User: Which surface of the target does this minibinder cover? The target is a TerB family tellurite resistance protein from Myxococcales, or possibly one domain of it.

Target: MSNDNSLVDALAFLYVTFGQATDGTLTADEMRTLAEKLGKRAPELSLEQLGQVLRSTVTAYKGVGSREEKIERAQQHAAVLRDSVDEGMRQAIINDLSAIAAADGEVSDQEQAFIARTAQTLGVALPS

Starting binder: SEEEQFRIFFALLRLLHRLAGEIRRTGDPRYERMYRRALEAFAAVFNRLFRTEEEEEEAEAKQQ

Predicted structure:
């Protein structure tokens, strides 16, 4: 895809909003998992390029107003991803969110709701 | 400043990447301990960078 940075930006915003907006702070384990999964989805990016994606995500995230608006913007990014990547990748995104949530051992109700909503937006089923 | 926080962010990101490589290469628990400490610092900087002014005020109000 000629616009790989735009897809990575959407993934980064989706993953960061999941970690920041559902619980308010990322733990070290969640942060590690987020960075690892994001890097796996864009393996062509150098470490510096991944850092720059996260830096521009800071600007985009803080530029959105309320927590609720951030969550809505994240779903807009999920819809773009739905239209841009195949089903295998859409499933991988849901698996990534689940892994981030489970990194510290428990998945909150808010995290589960975000995952379920994102799965609905992406048009994939949740694991049973 | 935010610019300094980003410099710390990138320094820690590079440090984590290097330490992960040393853990894989050596298995030395000293690298694992360094990695854990660097990861905690990285998460703190990351959370600080994403926190809005409103969220900062809420966090400060809850500080002891």
């Amino acid at each position: 895809m000629s616009n790989d940075n735009s897809l990575v930006d959407a993934l980064a915003f989706l993953y960061v909003t999941f970690g920041q907006a559902t619980d308010g702070t990322l733990t070290a384990d969640e942060m590690r998992t987020l960075a690892e999964k994001l890097g796996k989805r864009a393996p062509e990016l150098s470490l510096e390029q991944l850092g720059q994606v996260l830096r521009s995500t800071v600007t985009a995230y803080k530029g959105v107003g309320s927590r609720e608006e951030k969550i809505e913007r994240a779903q807009q990014h999920a819809a773009v991803l739905r239209d841009s990547v195949d089903e295998g990748m859409r499933q991988a995104i849901i698996n990534d969110l689940s892994a981030i949530a489970a990194a510290d051992g428990e998945v909150s109700d808010q995290e589960q709701a975000f995952i379920a909503r994102t799965a609905q937006t992406l048009g994939v089923a949740l694991p049973s | 400043s935010e610019e300094e926080q980003f410099r710390i962010f990138f320094a820690l990101l590079r440090l984590l990447h290097r330490l992960a490589g040393e853990i894989r290469r050596t298995g030395d628990p000293r690298y694992e301990r360094m990695y854990r400490r660097a990861l905690e610092a990285f998460a703190a900087v990351f959370n600080r960078l994403f926190r809005t002014e409103e969220e900062e005020e809420e966090a400060e109000a809850k500080q002891q």

Advisor: It covers a mostly helical patch, where the target's Val16, Leu26, Met31, Leu47, Leu54 and Val58 offer nonpolar surface alongside the charged Asp29, Arg32, Arg55 and Lys62. The binder meets it with its first two helices. All structures and outcomes here come from computation, and no affinity has been measured.

User: The first candidate changes the binder's Arg7 to Pro. What happens?

Advisor: Arg7, in the first helix, has no stable contact with the target. The edit is expected to reduce affinity greatly, and the complex can no longer be modelled reliably. Proline lacks a backbone amide hydrogen and probably distorts the helix beside the binder's Phe6, which does touch the target.

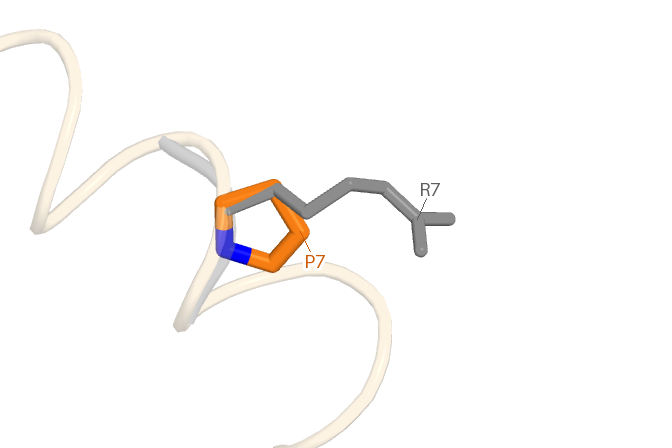
Arg7 to Pro, with no target residue near enough to draw; close-ups show old side chains in gray, new ones in orange and target residues in blue. The close-ups each come from a single predicted structure, whose polar contacts are dashed; the text counts only contacts that most of the models share.

User: What about Glu2 to Leu together with Leu13 to Glu?

Advisor: Both are in the first helix, where Glu2 forms a salt bridge with the target's Lys62 and Leu13 rests against its Leu47. A large reduction in affinity is expected, with no dependable binding arrangement. Burying a carboxylate against leucine is a plausible cause, but the salt bridge is removed too, so the effects cannot be separated.

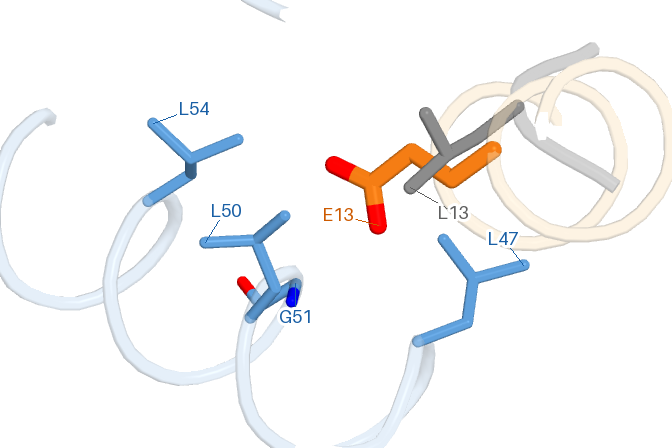
Leu13 to Glu, with the target's Leu47, Leu50, Gly51 and Leu54.

User: And Phe6 to Ala?

Advisor: Phe6 lies against the target's Arg55 and Val58. This edit is expected to reduce affinity sharply, leaving the binder's placement uncertain. A methyl group probably cannot cover the valine and the arginine's hydrocarbon stem as a ring does.

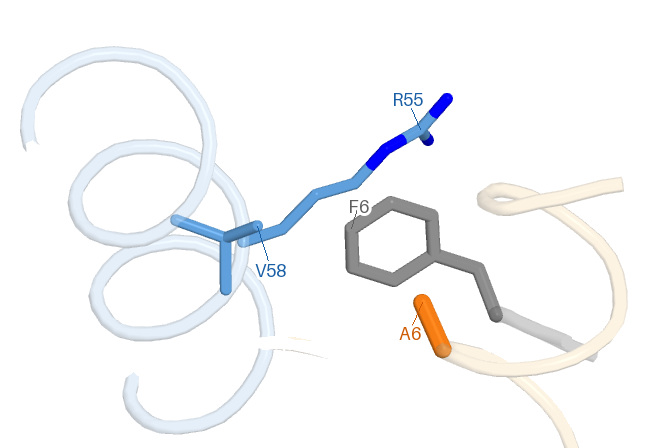
Phe6 to Ala, with the target's Arg55 and Val58.

User: How does Phe42 to Ile fare?

Advisor: Phe42, in the second helix, presses on the target's Met31. The candidate is expected to reduce affinity. Isoleucine only grazes Met31, and although the binder's Leu49 gains contact with the target's Val58, its Phe9, Tyr35 and Leu39 lose the target's Gly51, Arg32 and Ala28, respectively. The shorter, branched side chain seems to fill the space poorly.

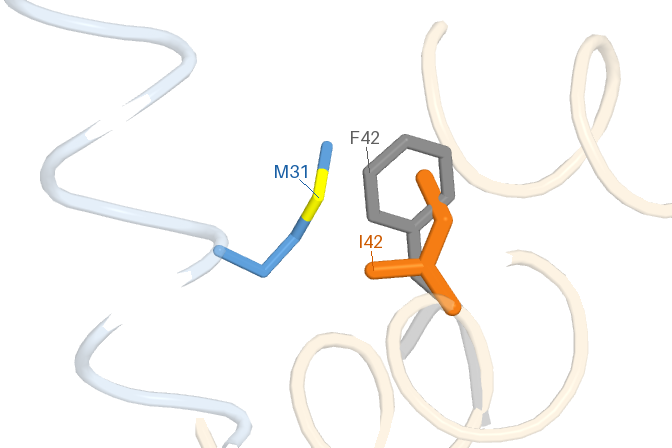
Phe42 to Ile, with the target's Met31.

User: What does Arg14 to Ile do?

Advisor: Arg14, in the first helix, just brushes the target's Leu47 and Glu48. Reduced affinity is expected. Isoleucine still skims Leu47 but misses Glu48, and the binder's Phe9 loses the target's Gly51. Arginine may supply a useful positive charge near Glu48, even without a steady salt bridge.

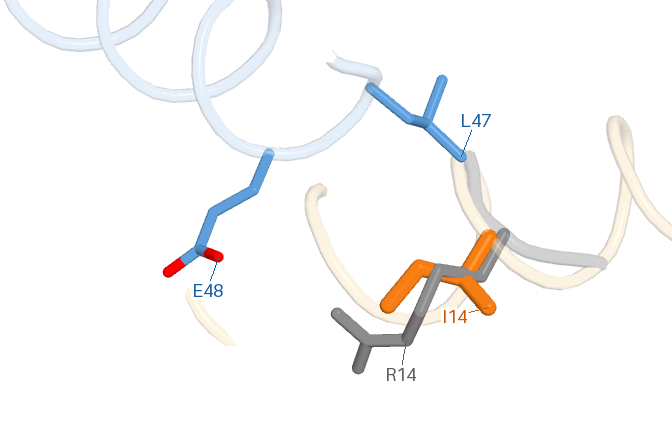
Arg14 to Ile, with the target's Leu47 and Glu48.

User: Suppose Phe46 goes to Asp and Arg51 to Asn.

Advisor: Phe46 nestles among the target's Val16, Leu26, Met31 and Leu54, while Arg51, in the loop after the second helix, lightly touches its Lys62. The pair is expected to reduce affinity severely, and no trustworthy complex emerges. A charge in that nonpolar hollow is the likelier problem, though neither edit is tested alone.

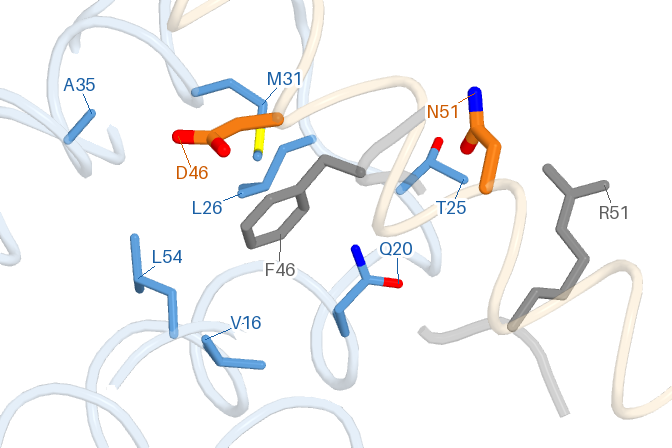
Phe46 to Asp and Arg51 to Asn, with the target's Val16, Gln20, Thr25, Leu26, Met31, Ala35 and Leu54.

User: What about Arg14 to Asn?

Advisor: This again replaces the arginine grazing the target's Leu47 and Glu48, and it is expected to reduce affinity. Asparagine keeps only a faint touch on Leu47, while the binder's Phe9, Phe10 and Ala43 lose the target's Gly51, Gln52 and Ala28, respectively. Since polar and nonpolar replacements both fall short, arginine's length or charge probably matters.

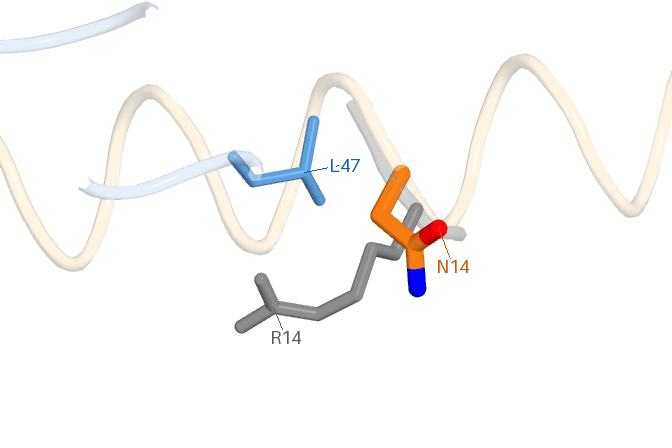
Arg14 to Asn, with the old binder overlaid on the new pose and the target's Leu47 drawn.

User: And Arg51 to Leu?

Advisor: The loop arginine has only that light contact with the target's Lys62. Leucine is expected to enhance affinity, so this becomes the best design so far. Position 51 now makes a backbone hydrogen bond to Lys62, the binder's Phe46 gains the target's Val58, and its Phe50 loses the target's Thr57. Removing a positive charge near the lysine may let the loop settle closer.

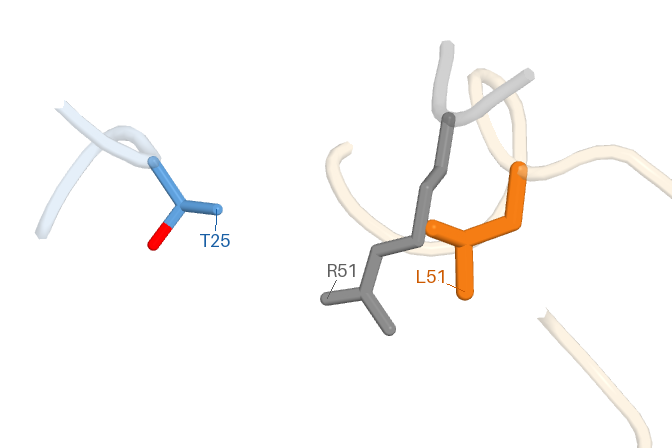
Arg51 to Leu, with the target's Thr25.

User: With Leu51 kept, what follows from Tyr35 to Glu and Leu49 to Ala?

Advisor: In the second helix, Tyr35 leans on the target's Arg32, and Leu49 makes a backbone hydrogen bond to its Lys62. Affinity is expected to fall steeply. Glu35 forms a salt bridge with Arg32 and Ala49 keeps the hydrogen bond, but the binder's Glu2 loses its bridge to Lys62. The new ion pair may not repay the loss of two bulky side chains, though either edit could be responsible.

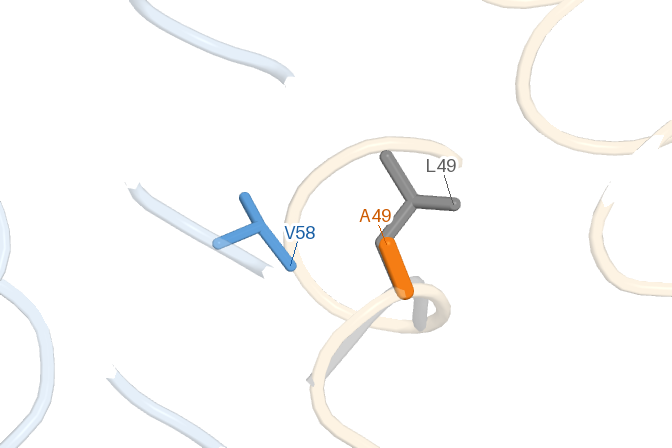
Leu49 to Ala, with the target's Val58.

User: How about Gln5 to Leu with Phe6 to Trp?

Advisor: Gln5 has no lasting target contact, and Phe6 covers the target's Arg55 and Val58. Together the edits are expected to enhance affinity, making this the best design so far. Leu5 stays off the target, Trp6 keeps both partners, and the binder's Glu3 regains a salt bridge with Arg55 seen in the starting design. The broader ring may cover this patch better and leucine may steady the helix, but neither can be credited alone.

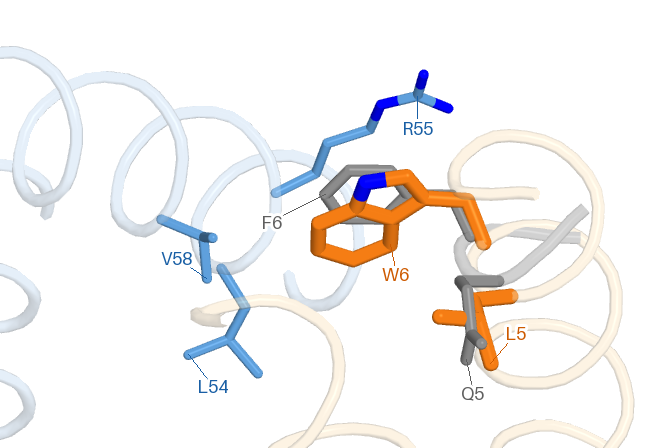
Phe6 to Trp and Gln5 to Leu, with the target's Leu54, Arg55 and Val58.

User: Carrying Leu5, Trp6 and Leu51 forward, what does Glu57 to Ala do?

Advisor: Glu57 is in the third helix and makes no steady target contact. Affinity is expected to stay about the same, so the edit is not kept. Alanine makes no contact either, and probably suits the helix well enough.

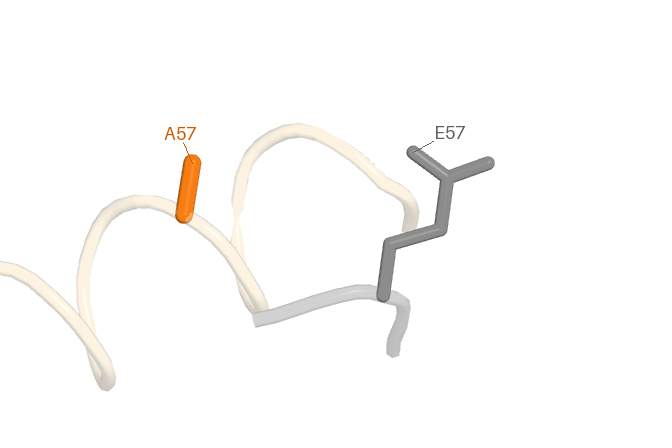
Glu57 to Ala, with the old binder overlaid on the new pose and no target residue near enough to draw.

User: And Trp6 to Tyr with Tyr35 to Phe?

Advisor: Trp6 spans the target's Arg55 and Val58, and Tyr35 meets its Arg32. This candidate is expected to reduce affinity. Tyr6 retains Arg55 but not Val58, and the binder's Glu3 loses its salt bridge. Phe35 still touches Arg32, but the binder's Arg36 now sits near that like charge. Lost coverage and repulsion could both contribute.

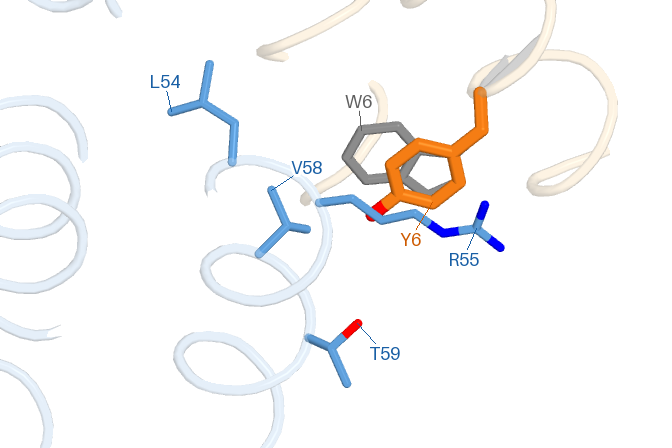
Trp6 to Tyr, with the target's Leu54, Arg55, Val58 and Thr59.

User: What about Trp6 to Asp alone?

Advisor: The ring lying over the target's Arg55 and Val58 is removed, and a reduction in affinity is expected. Asp6 touches Arg55 and forms a salt bridge with it. The binder's Glu2 replaces Glu3 as another bridging partner, and its Phe10 and Leu49 also reach Arg55. Position 6 no longer covers Val58, however, which suggests that charge pairing cannot replace that nonpolar contact.

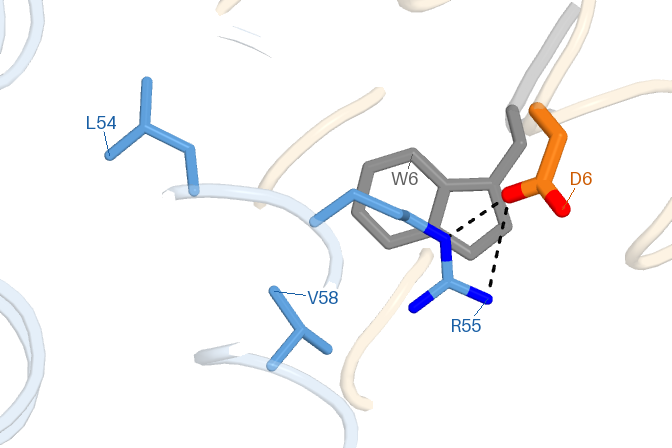
Trp6 to Asp, with the target's Leu54, Arg55 and Val58.

User: How does Leu15 to Glu compare?

Advisor: Leu15, in the first helix, has no consistent contact with the target. Little change in affinity is expected, and the best design so far stands. Glutamate also stays clear of the target, so its charge can probably remain in water.

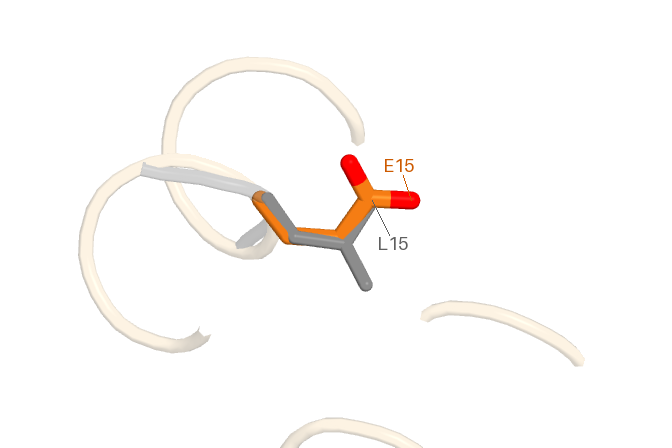
Leu15 to Glu, with no target residue near enough to draw.

User: What if Glu2 goes to Asp and Glu3 to Lys?

Advisor: These glutamates form salt bridges with the target's Lys62 and Arg55, respectively. The pair is expected to leave affinity essentially unchanged and is not adopted. Asp2 only brushes Lys62, and Lys3 has no steady partner. Both bridges probably add little, as is common for ion pairs exposed to water.

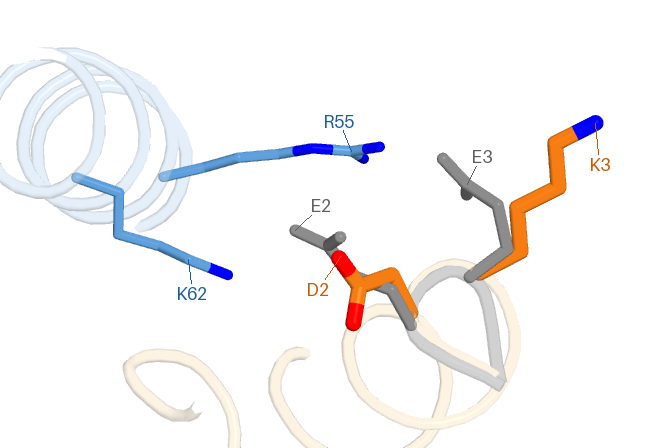
Glu2 to Asp and Glu3 to Lys, with the target's Arg55 and Lys62.

User: And Glu40 to Gln with Ala43 to Ile?

Advisor: In the second helix, Glu40 grazes the target's Ala28, while Ala43 fits against its Ala28 and Met31. The edits are expected to reduce affinity substantially. Gln40 still grazes Ala28, but Ile43 loses Met31. The binder's Tyr35 and Leu39 both lose the target's Arg32, and Leu39 also loses Ala28. Isoleucine may wedge the helix away, although its effect is not isolated.

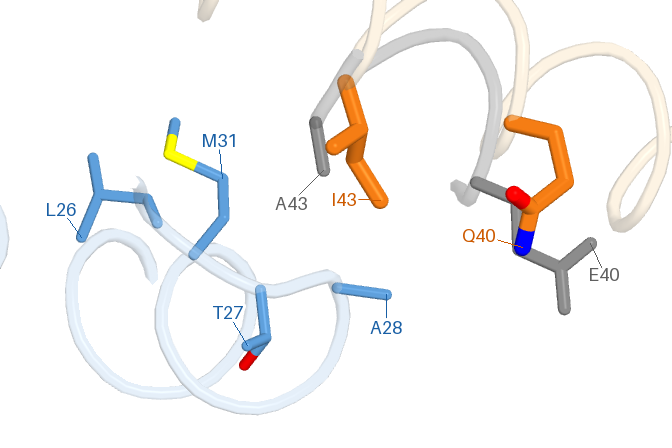
Ala43 to Ile and Glu40 to Gln, with the target's Leu26, Thr27, Ala28 and Met31.

User: What does Glu2 to Ile do?

Advisor: Glu2 pairs with the target's Lys62. No appreciable change in affinity is expected, so the edit is not kept. Isoleucine only skims the lysine, and the binder's Phe46 loses the target's Leu54. This tolerance suggests that Leu13 to Glu was the more damaging half of the earlier pair with Glu2 to Leu.

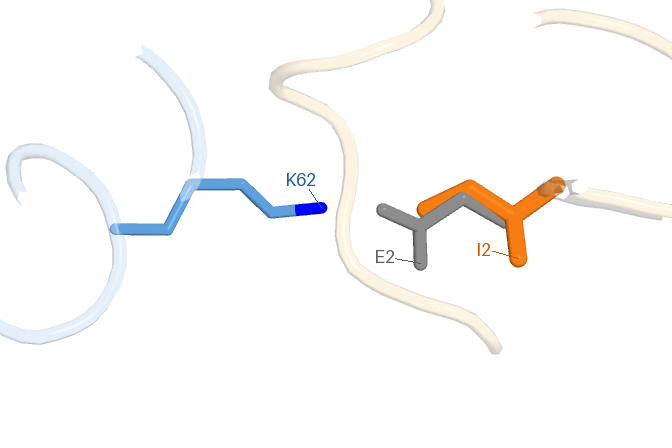
Glu2 to Ile, with the target's Lys62.

User: Which design is best overall, and what does this target want?

Advisor: The best combines Gln5 to Leu, Phe6 to Trp and Arg51 to Leu. It has a confidently modelled interface and is expected to enhance affinity greatly over the start.

Final binder: SEEELWRIFFALLRLLHRLAGEIRRTGDPRYERMYRRALEAFAAVFNRLFLTEEEEEEAEAKQQ

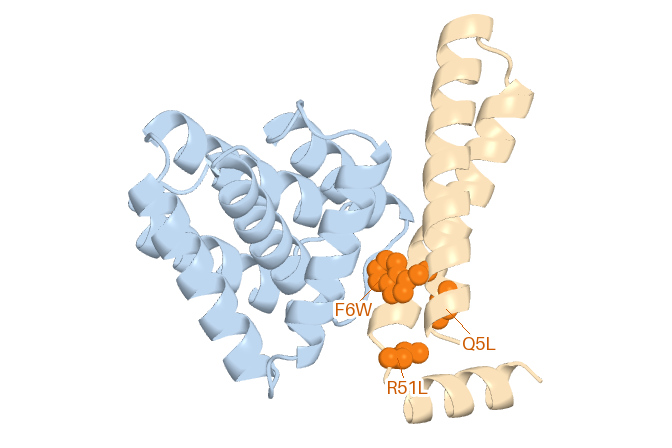
The whole final complex, with the target in pale blue, the binder in pale orange and side chains that differ from the start as orange spheres.

The predictions favor a large aromatic at binder position 6, covering both Arg55 and Val58 of the target. They favor phenylalanine at 42 against the target's Met31 and leucine at 51, whose backbone bonds to its Lys62. Arginine is preferred at 14, near the target's Glu48. With less certainty, since the edits were paired, they favor nonpolar Leu13 and Phe46, bulky Tyr35 and Leu49, and a small residue at 43. The binder's Phe9, Phe10 and Phe50 add packing, and its Asn47 hydrogen bonds to the target's Gln20 and Leu26 backbone, but these go untested.

Binder positions 2, 3, 15 and 57 tolerate some change. The predictions argue against proline within the first helix, charges on nonpolar patches, extra bulk where the helices fit closely, and trading aromatic coverage for a salt bridge.